# Designing a nanobody against PqqD

The target is the pyrroloquinoline quinone biosynthesis peptide chaperone PqqD from Burkholderiales.

Target sequence: MNSVSVQRLLELKPALSSLYRLQYEAVQQSWVLLYPEGMVRLNGPASEILCCCDGQRSVKQVIRELQERFDKSDLHDDICNFVRHAYERGWIS

Starting nanobody, numbered sequentially along the chain: EVQLVESGGGLVKPGGSLRLSCAASGFTLSSSVMAWFRQAPGKEREFVSAIVNNNITAYADSVKGRFTISRDNAKNSLYLQMNSLRAEDTAVYYCARNDKSPSSLPASSFDYWGQGTLVTVSS

This is the structural model for those sequences.
Amino acid sequence: MNSVSVQRLLELKPALSSLYRLQYEAVQQSWVLLYPEGMVRLNGPASEILCCCDGQRSVKQVIRELQERFDKSDLHDDICNFVRHAYERGWIS
Amino acid sequence: EVQLVESGGGLVKPGGSLRLSCAASGFTLSSSVMAWFRQAPGKEREFVSAIVNNNITAYADSVKGRFTISRDNAKNSLYLQMNSLRAEDTAVYYCARNDKSPSSLPASSFDYWGQGTLVTVSS
Repeated sequence: MNSVSVQRLLELKPALSSLYRLQYEAVQQSWVLLYPEGMVRLNGPASEILCCCDGQRSVKQVIRELQERFDKSDLHDDICNFVRHAYERGWIS
Repeated sequence: EVQLVESGGGLVKPGGSLRLSCAASGFTLSSSVMAWFRQAPGKEREFVSAIVNNNITAYADSVKGRFTISRDNAKNSLYLQMNSLRAEDTAVYYCARNDKSPSSLPASSFDYWGQGTLVTVSS
């Protein structure tokens, strides 16, 4: 994944891997990523990005939508970096 | 104008089933994060379930395995199938829309609410 160009990355349509499940913890008002042997607690930015990963939206679309929703224009690099890491960890495919 | 209208509430015996509907107008339901909340008498409004997108749904622990959230994009409607109902499920159920954050599900994140439909589970 680290060798994939930004242009190639932007065209991918990430979806949560079948080994992982997003679960909302209502008492803590936060998301966790569950897998067979444990869980990962997600921070705000991570959960915002992963909740957009539905296999239908490209990374380019995810960036555009999150920038629109939060009225920002500077999320491109952060989202690309997160998505690369999520692919490397096997969270998305 | 945005409107959310719940229906399908009623009286049901424990162990029974109900299906709640929420008809949305003034926006495309599939473009928003939609949720069900409920409020029992004398208690705070609590999260029940949300549909974030086609692949991601969320449930409160108390309803997981018994309730299923779904939507029908052609009818612009949200549903809550409630099975194995218990007395503790008695509450007014609200349909709500979050147009801001795809991952924020506390009640304060929802900008539009229906007027609610009463569900009573009683023997």

All structures and binding effects described here are computed, not measured.

## S31V, V52T and D99Y

Problem: What happens when the starting binder, the first baseline, receives S31V in CDR1, V52T in CDR2 and D99Y in CDR3?

Solution: The result is a much poorer predicted binder, so the baseline stays. Binder V52 originally rests against target W31 and C51, while binder D99 grazes target R69 and binder S31 has no steady partner. The variant cannot be placed reliably. Threonine's hydroxyl may suit the nonpolar patch poorly, but its effect is not isolated.

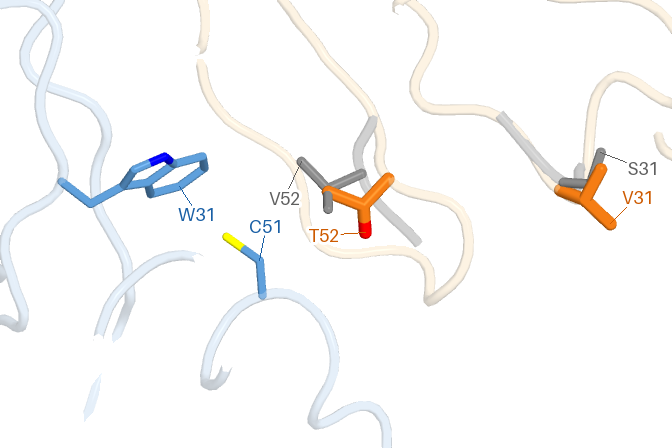
V52T and S31V, overlaid on the baseline pose near target W31 and C51, with old side chains gray, new ones orange and target residues blue. These views use one predicted model apiece and draw its polar contacts as dashes; a bond that most other predictions lack is treated as absent in the text.

## N53R

Problem: How does the longer, positively charged side chain of N53R fare in CDR2?

Solution: It is computed to be favorable and becomes the baseline. Binder N53 hydrogen-bonds to the target's C51 backbone and touches its D54. Arginine instead forms a salt bridge with target E65, which may outweigh lying against the target's positive R57 and near its R69. Binder N54 gains contacts with target L50, C51 and D54, while binder N55 and K64 lose hydrogen bonds.

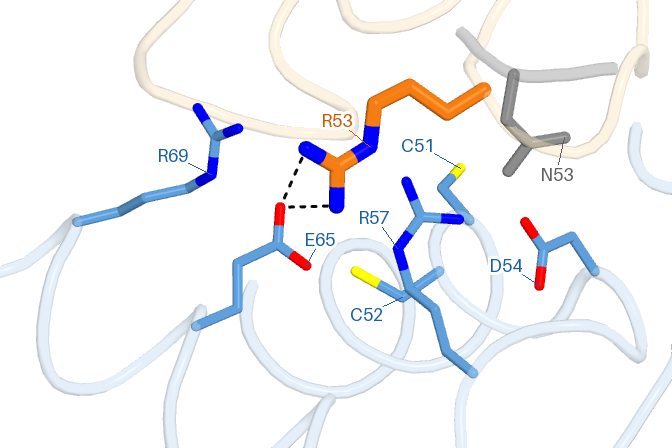
N53R among target C51, D54, R57, E65 and R69.

## P102F and S104H

Problem: What follows from placing aromatic rings in CDR3 with P102F and S104H?

Solution: The pair is a large predicted loss and is dropped. Binder P102 nestles among target E48, C52, L66 and F70, and binder S104 only brushes target E48. No dependable binding geometry emerges afterward. Phenylalanine may be too bulky here, though histidine could also contribute.

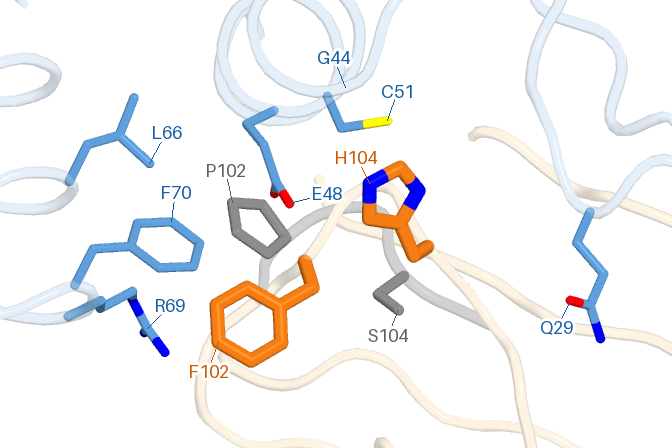
P102F and S104H, overlaid on the baseline pose near target E48, L66, R69 and F70.

## N54L, A58R and S104F

Problem: How does the baseline respond to N54L and A58R in CDR2 with S104F in CDR3?

Solution: The calculation strongly disfavors this design, and it is set aside. Binder N54 hydrogen-bonds to the target's L50 backbone, which a leucine side chain cannot do. Binder A58 lies against target Y24, where arginine may lack room, and binder S104 skims target E48. The variant's placement is uncertain, so these explanations remain inferences.

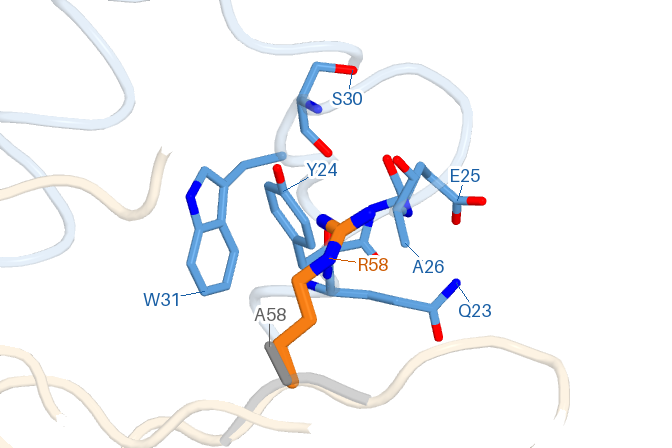
A58R, overlaid on the baseline pose near target Y24, E25 and W31.

## K100R

Problem: Does K100R, which preserves a positive charge in CDR3, make a difference?

Solution: It is predicted to be harmful, so the baseline keeps lysine. The backbone of binder K100 hydrogen-bonds to target R69, whereas arginine only grazes target R69 and F70. Binder F47 also loses contact with target A26. A new backbone bond between binder N54 and target C51 apparently does not compensate.

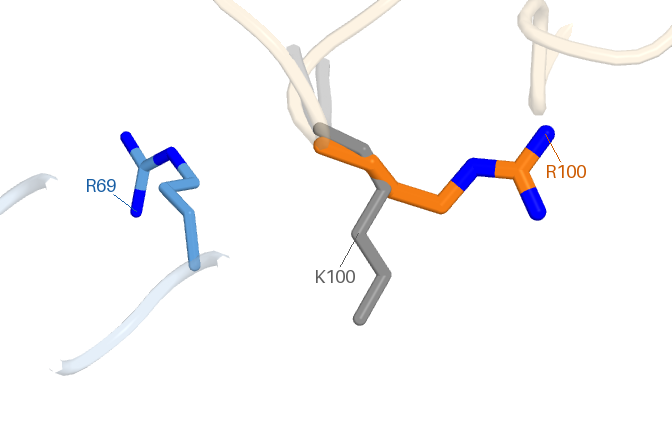
K100R beside target R69.

## S31Y

Problem: What does enlarging a CDR1 side chain through S31Y do?

Solution: This design is a poorer predicted binder and is not adopted. Binder S31 has only marginal contact with target R69, and with tyrosine the complex has no well-defined arrangement. The contacts do not explain why.

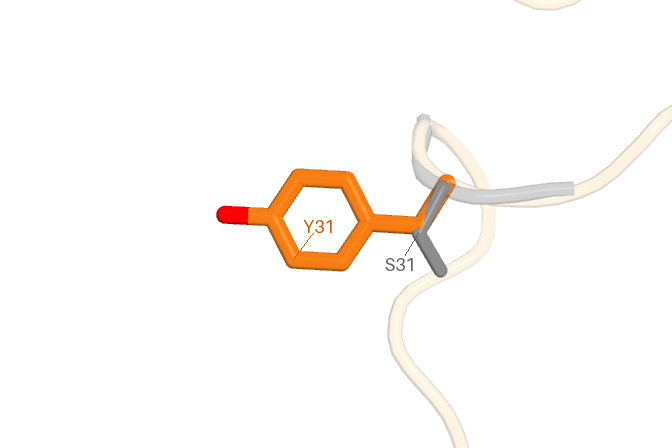
S31Y, with no target residue close enough to draw.

## S31Y and P102L

Problem: What if S31Y comes together with P102L in CDR3?

Solution: The pair is a predicted gain, and both substitutions enter the baseline. Binder L102 lies against target C52 and R69, and its backbone hydrogen-bonds to target E48. Proline lacks the backbone NH needed to donate such a bond. The backbone of binder Y31 also bonds to target R69. Since S31Y alone is unfavorable, P102L makes the difference in this setting, plausibly through that freed NH and its nonpolar side chain.

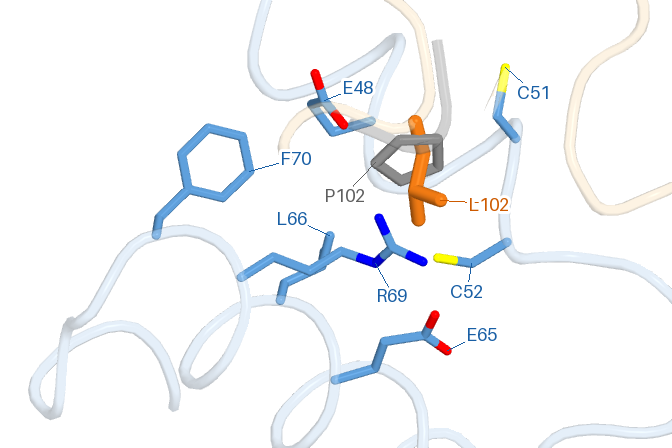
P102L among target E48, C52, L66, R69 and F70.

## V52W

Problem: How does V52W, a much larger hydrophobic residue in CDR2, affect the design?

Solution: It is computed to be strongly unfavorable, and valine stays. Binder V52 sits against target W31, but the tryptophan variant finds no convincing fit. The likely reason is that the space accommodates a compact side chain but not a double ring.

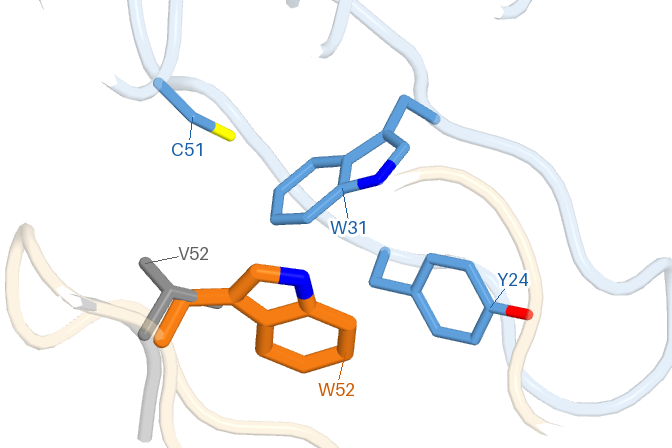
V52W near target Y24, W31 and C51.

## R53W and D99G

Problem: What comes of removing charges with R53W in CDR2 and D99G in CDR3?

Solution: A large predicted loss follows, leaving the baseline unchanged. Binder R53 forms a salt bridge with target E65, and the backbone of binder D99 bonds to target R69. The variant has no trustworthy placement. Tryptophan cannot form the salt bridge and glycine may loosen the loop, so either could be responsible.

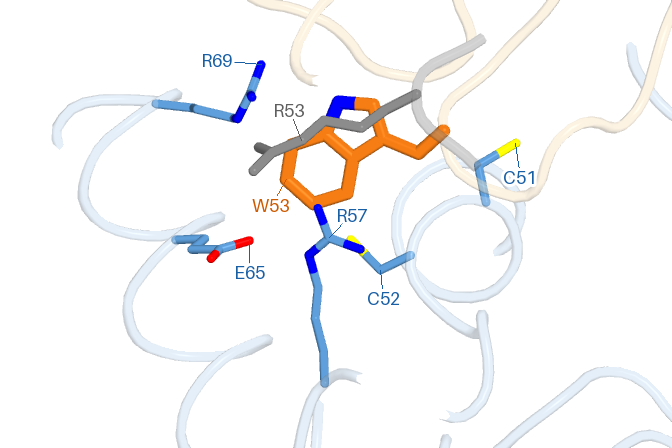
R53W near target R57, E65 and R69.

## S32A, R53N and K100R

Problem: How do S32A in CDR1, the reversal R53N in CDR2 and K100R in CDR3 behave together?

Solution: They give a better predicted binder, which becomes the baseline. Binder N53 regains its bond to the target's C51 backbone, giving up the salt bridge but removing a positive charge near target R57 and R69. Binder V52 and I56 regain contact with target C51. Binder R100 keeps lysine's contacts, and binder A32, like the serine it replaces, has no steady partner.

Earlier, N53R alone is favorable and K100R alone unfavorable. Their effects may depend on the surrounding sequence, or S32A may act indirectly.

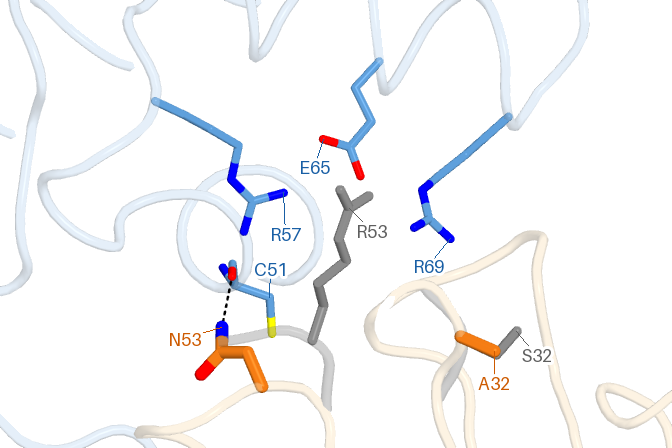
R53N and S32A, with target C51, R57, E65 and R69.

## N53H, S101N and P106Y

Problem: What is the effect of N53H in CDR2 with S101N and P106Y in CDR3?

Solution: The combination is predicted to be very harmful and is discarded. Binder N53 bonds to the target's C51 backbone, binder S101 bonds to target E48 while touching target F70, and binder P106 meets target Q29. Each replacement is larger and could disturb these close contacts, but the new arrangement is too uncertain to show which does.

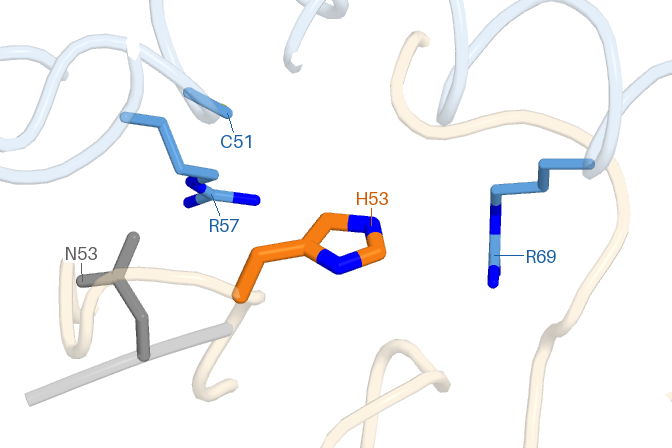
N53H near target C51, R57 and R69.

## L29G, V33A and T57E

Problem: What do L29G and V33A in CDR1 do alongside T57E in CDR2?

Solution: The calculation favors them, and all are carried forward. Binder T57 grazes target W31; otherwise these positions have no steady target contact before or after. Elsewhere, binder N53 gains hydrogen bonds to target D54 and R57, and binder R100 bonds to the target's R69 backbone, while binder Y31 and D99 lose their bonds to that residue. The benefit seems indirect, perhaps from a shift in the loops, and no single substitution can be credited.

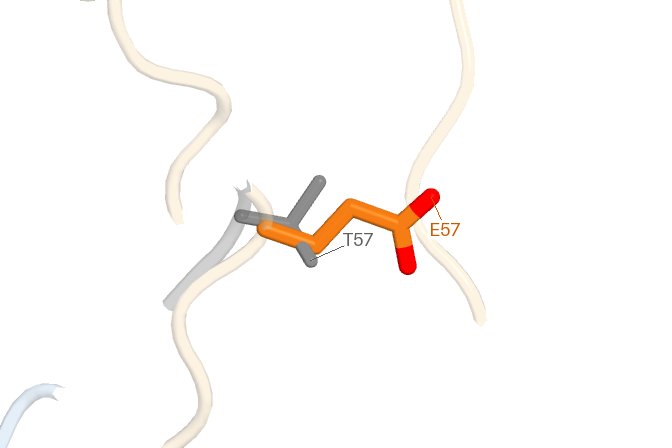
T57E, with no target residue near enough to show.

## L102P and P106L

Problem: What happens when L102P and P106L exchange leucine and proline within CDR3?

Solution: This is a much poorer predicted binder, so the baseline stands. Binder P102 touches target E48 and L66 but loses leucine's backbone bond to E48 and its contacts with target C51, C52 and R69. Binder L106 rests on target Q29, which proline only brushes. The loss fits a role for the backbone NH at binder position 102, although the substitutions are not separated.

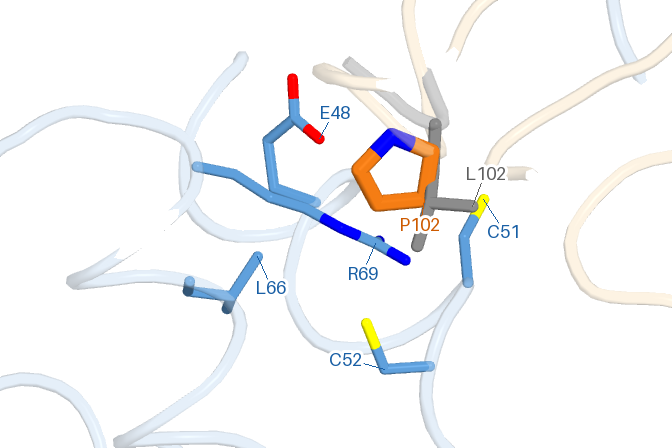
L102P among target E48, C51, C52, L66 and R69.

## V52Y, N53L and S104R

Problem: How do V52Y and N53L in CDR2 fare with S104R in CDR3?

Solution: They are strongly disfavored by the calculation, and none is kept. Binder V52 fits against target W31 and C51, where tyrosine may crowd, and leucine cannot reproduce the side-chain hydrogen bonds of binder N53. Binder S104 lies at the edge of target E48, yet even with an opposite charge there the variant has no reliable placement.

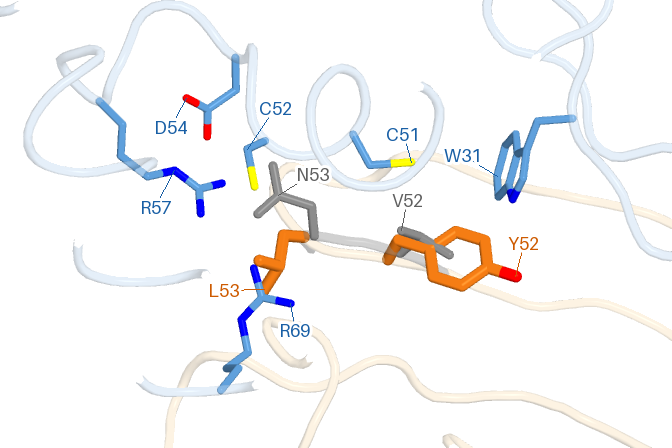
N53L and V52Y, overlaid on the baseline pose near target W31, C51, D54 and R57.

## V52W, N53V and P106H

Problem: What results from V52W and N53V in CDR2 with P106H in CDR3?

Solution: The predicted loss is large, and the baseline is retained. The variant's contacts cannot be assigned with confidence. V52W is already unfavorable alone, and valine lacks the amide that links binder N53 to target C51, D54 and R57. Binder P106 only skims target Y24 and Q29, leaving histidine's role unclear.

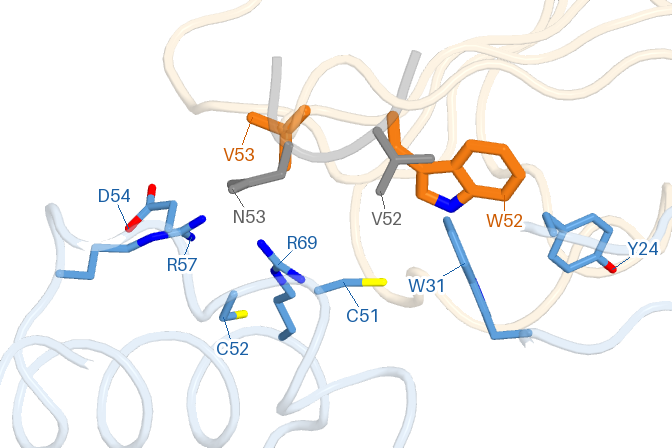
V52W and N53V near target W31, C51, D54 and R57.

## D99E, R100Y and L102I

Problem: How does CDR3 respond to D99E, R100Y and L102I?

Solution: The set is computed to be highly unfavorable and is not taken up. Binder D99, R100 and L102 all meet target R69, through a glancing touch, a hydrogen bond to its backbone and close packing, respectively. No clear binding mode remains. Losing arginine's bond may contribute, but the contacts do not single out a cause.

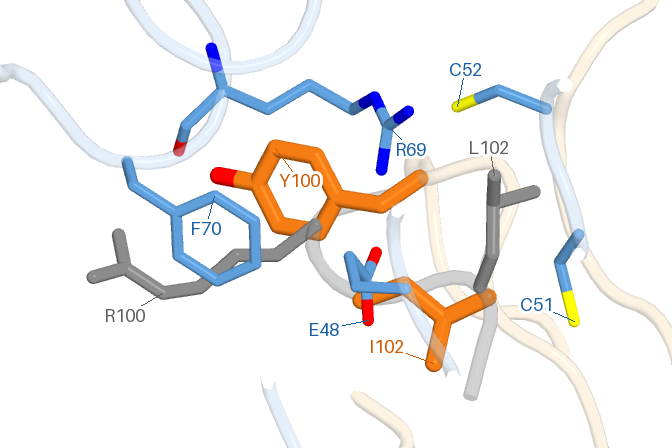
R100Y and L102I, overlaid on the baseline pose near target E48, C52, R69 and F70.

## R100S, S101T and S104G

Problem: What do the small residues of R100S, S101T and S104G bring to CDR3?

Solution: They are predicted to be very harmful, so the baseline holds. Binder R100 and S101 hydrogen-bond to target R69 and E48, respectively, while binder S104 hardly reaches the target. The variant's position is unresolved. Serine's short reach, threonine's branching or glycine's flexibility could each unsettle the loop.

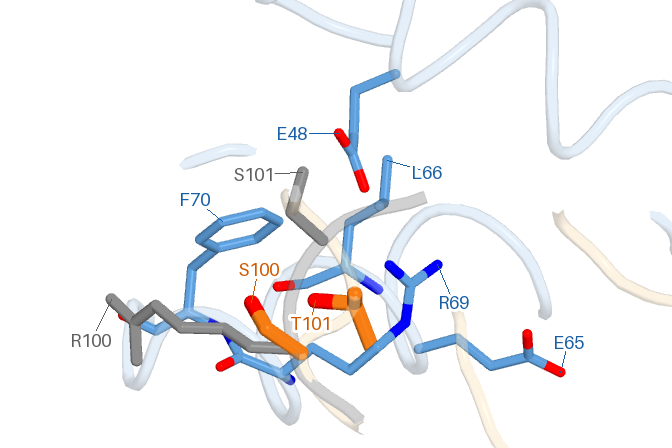
R100S and S101T, overlaid on the baseline pose near target E48, R69 and F70.

## Y31S, R100K and L102I

Problem: What happens when the reversals Y31S in CDR1 and R100K in CDR3 accompany L102I?

Solution: Together they are predicted to be harmless but bring no clear gain, so the baseline stays. Binder position 31 has no steady partner either way, and binder K100 loses arginine's bond to target R69. Binder I102 keeps the backbone bond to target E48 and adds one to target W31. Binder N53 trades its bonds to target D54 and R57 for one to target R69. These exchanges appear to balance.

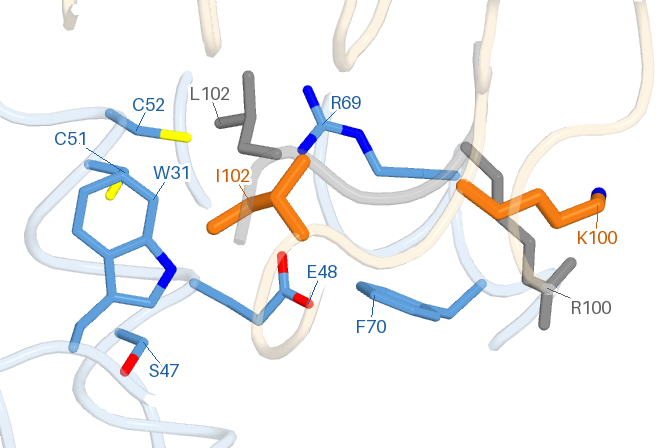
L102I and R100K near target W31, E48, C51, R69 and F70.

## The resulting design and what PqqD wants

The best design is the baseline established by L29G, V33A and T57E, which also carries S31Y, S32A, K100R and P102L. It is a far better predicted binder than the start, with a confidently modelled interface.

Final sequence: EVQLVESGGGLVKPGGSLRLSCAASGFTGSYAAMAWFRQAPGKEREFVSAIVNNNIEAYADSVKGRFTISRDNAKNSLYLQMNSLRAEDTAVYYCARNDRSLSSLPASSFDYWGQGTLVTVSS

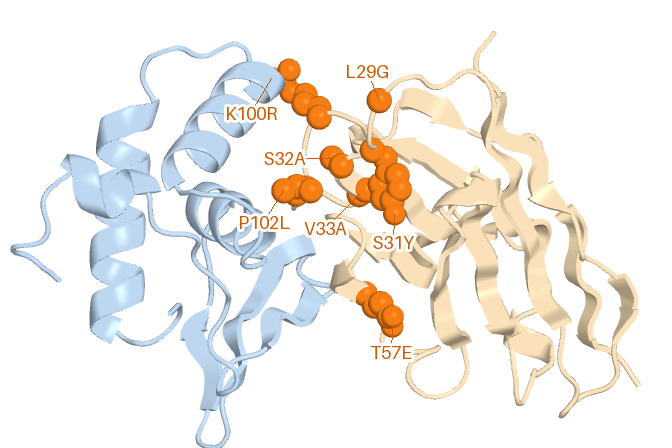
The whole final complex, with the target pale blue, the binder pale orange and side chains that differ from the start as orange spheres.

The predictions favor compact nonpolar residues, binder V52 and I56, against target W31 and C51, with binder F47, A58 and L105 covering target Y24. At binder position 53 they favor a polar partner: asparagine bonds to target C51, D54 and R57 in the best design, while arginine is favorable in an earlier setting.

In CDR3, they favor hydrogen bonds to target E48 from the small binder residues S101 and S103 and from the backbone at position 102. That position suits leucine, and isoleucine is tolerated in one combination. Binder position 100 meets target R69 with arginine or lysine, depending on context.

The predictions disfavor tryptophan at binder position 52. They also disfavor combinations that put hydrophobic residues at 53, restore proline at 102 or replace the serines at 101 or 104, though individual blame there remains uncertain.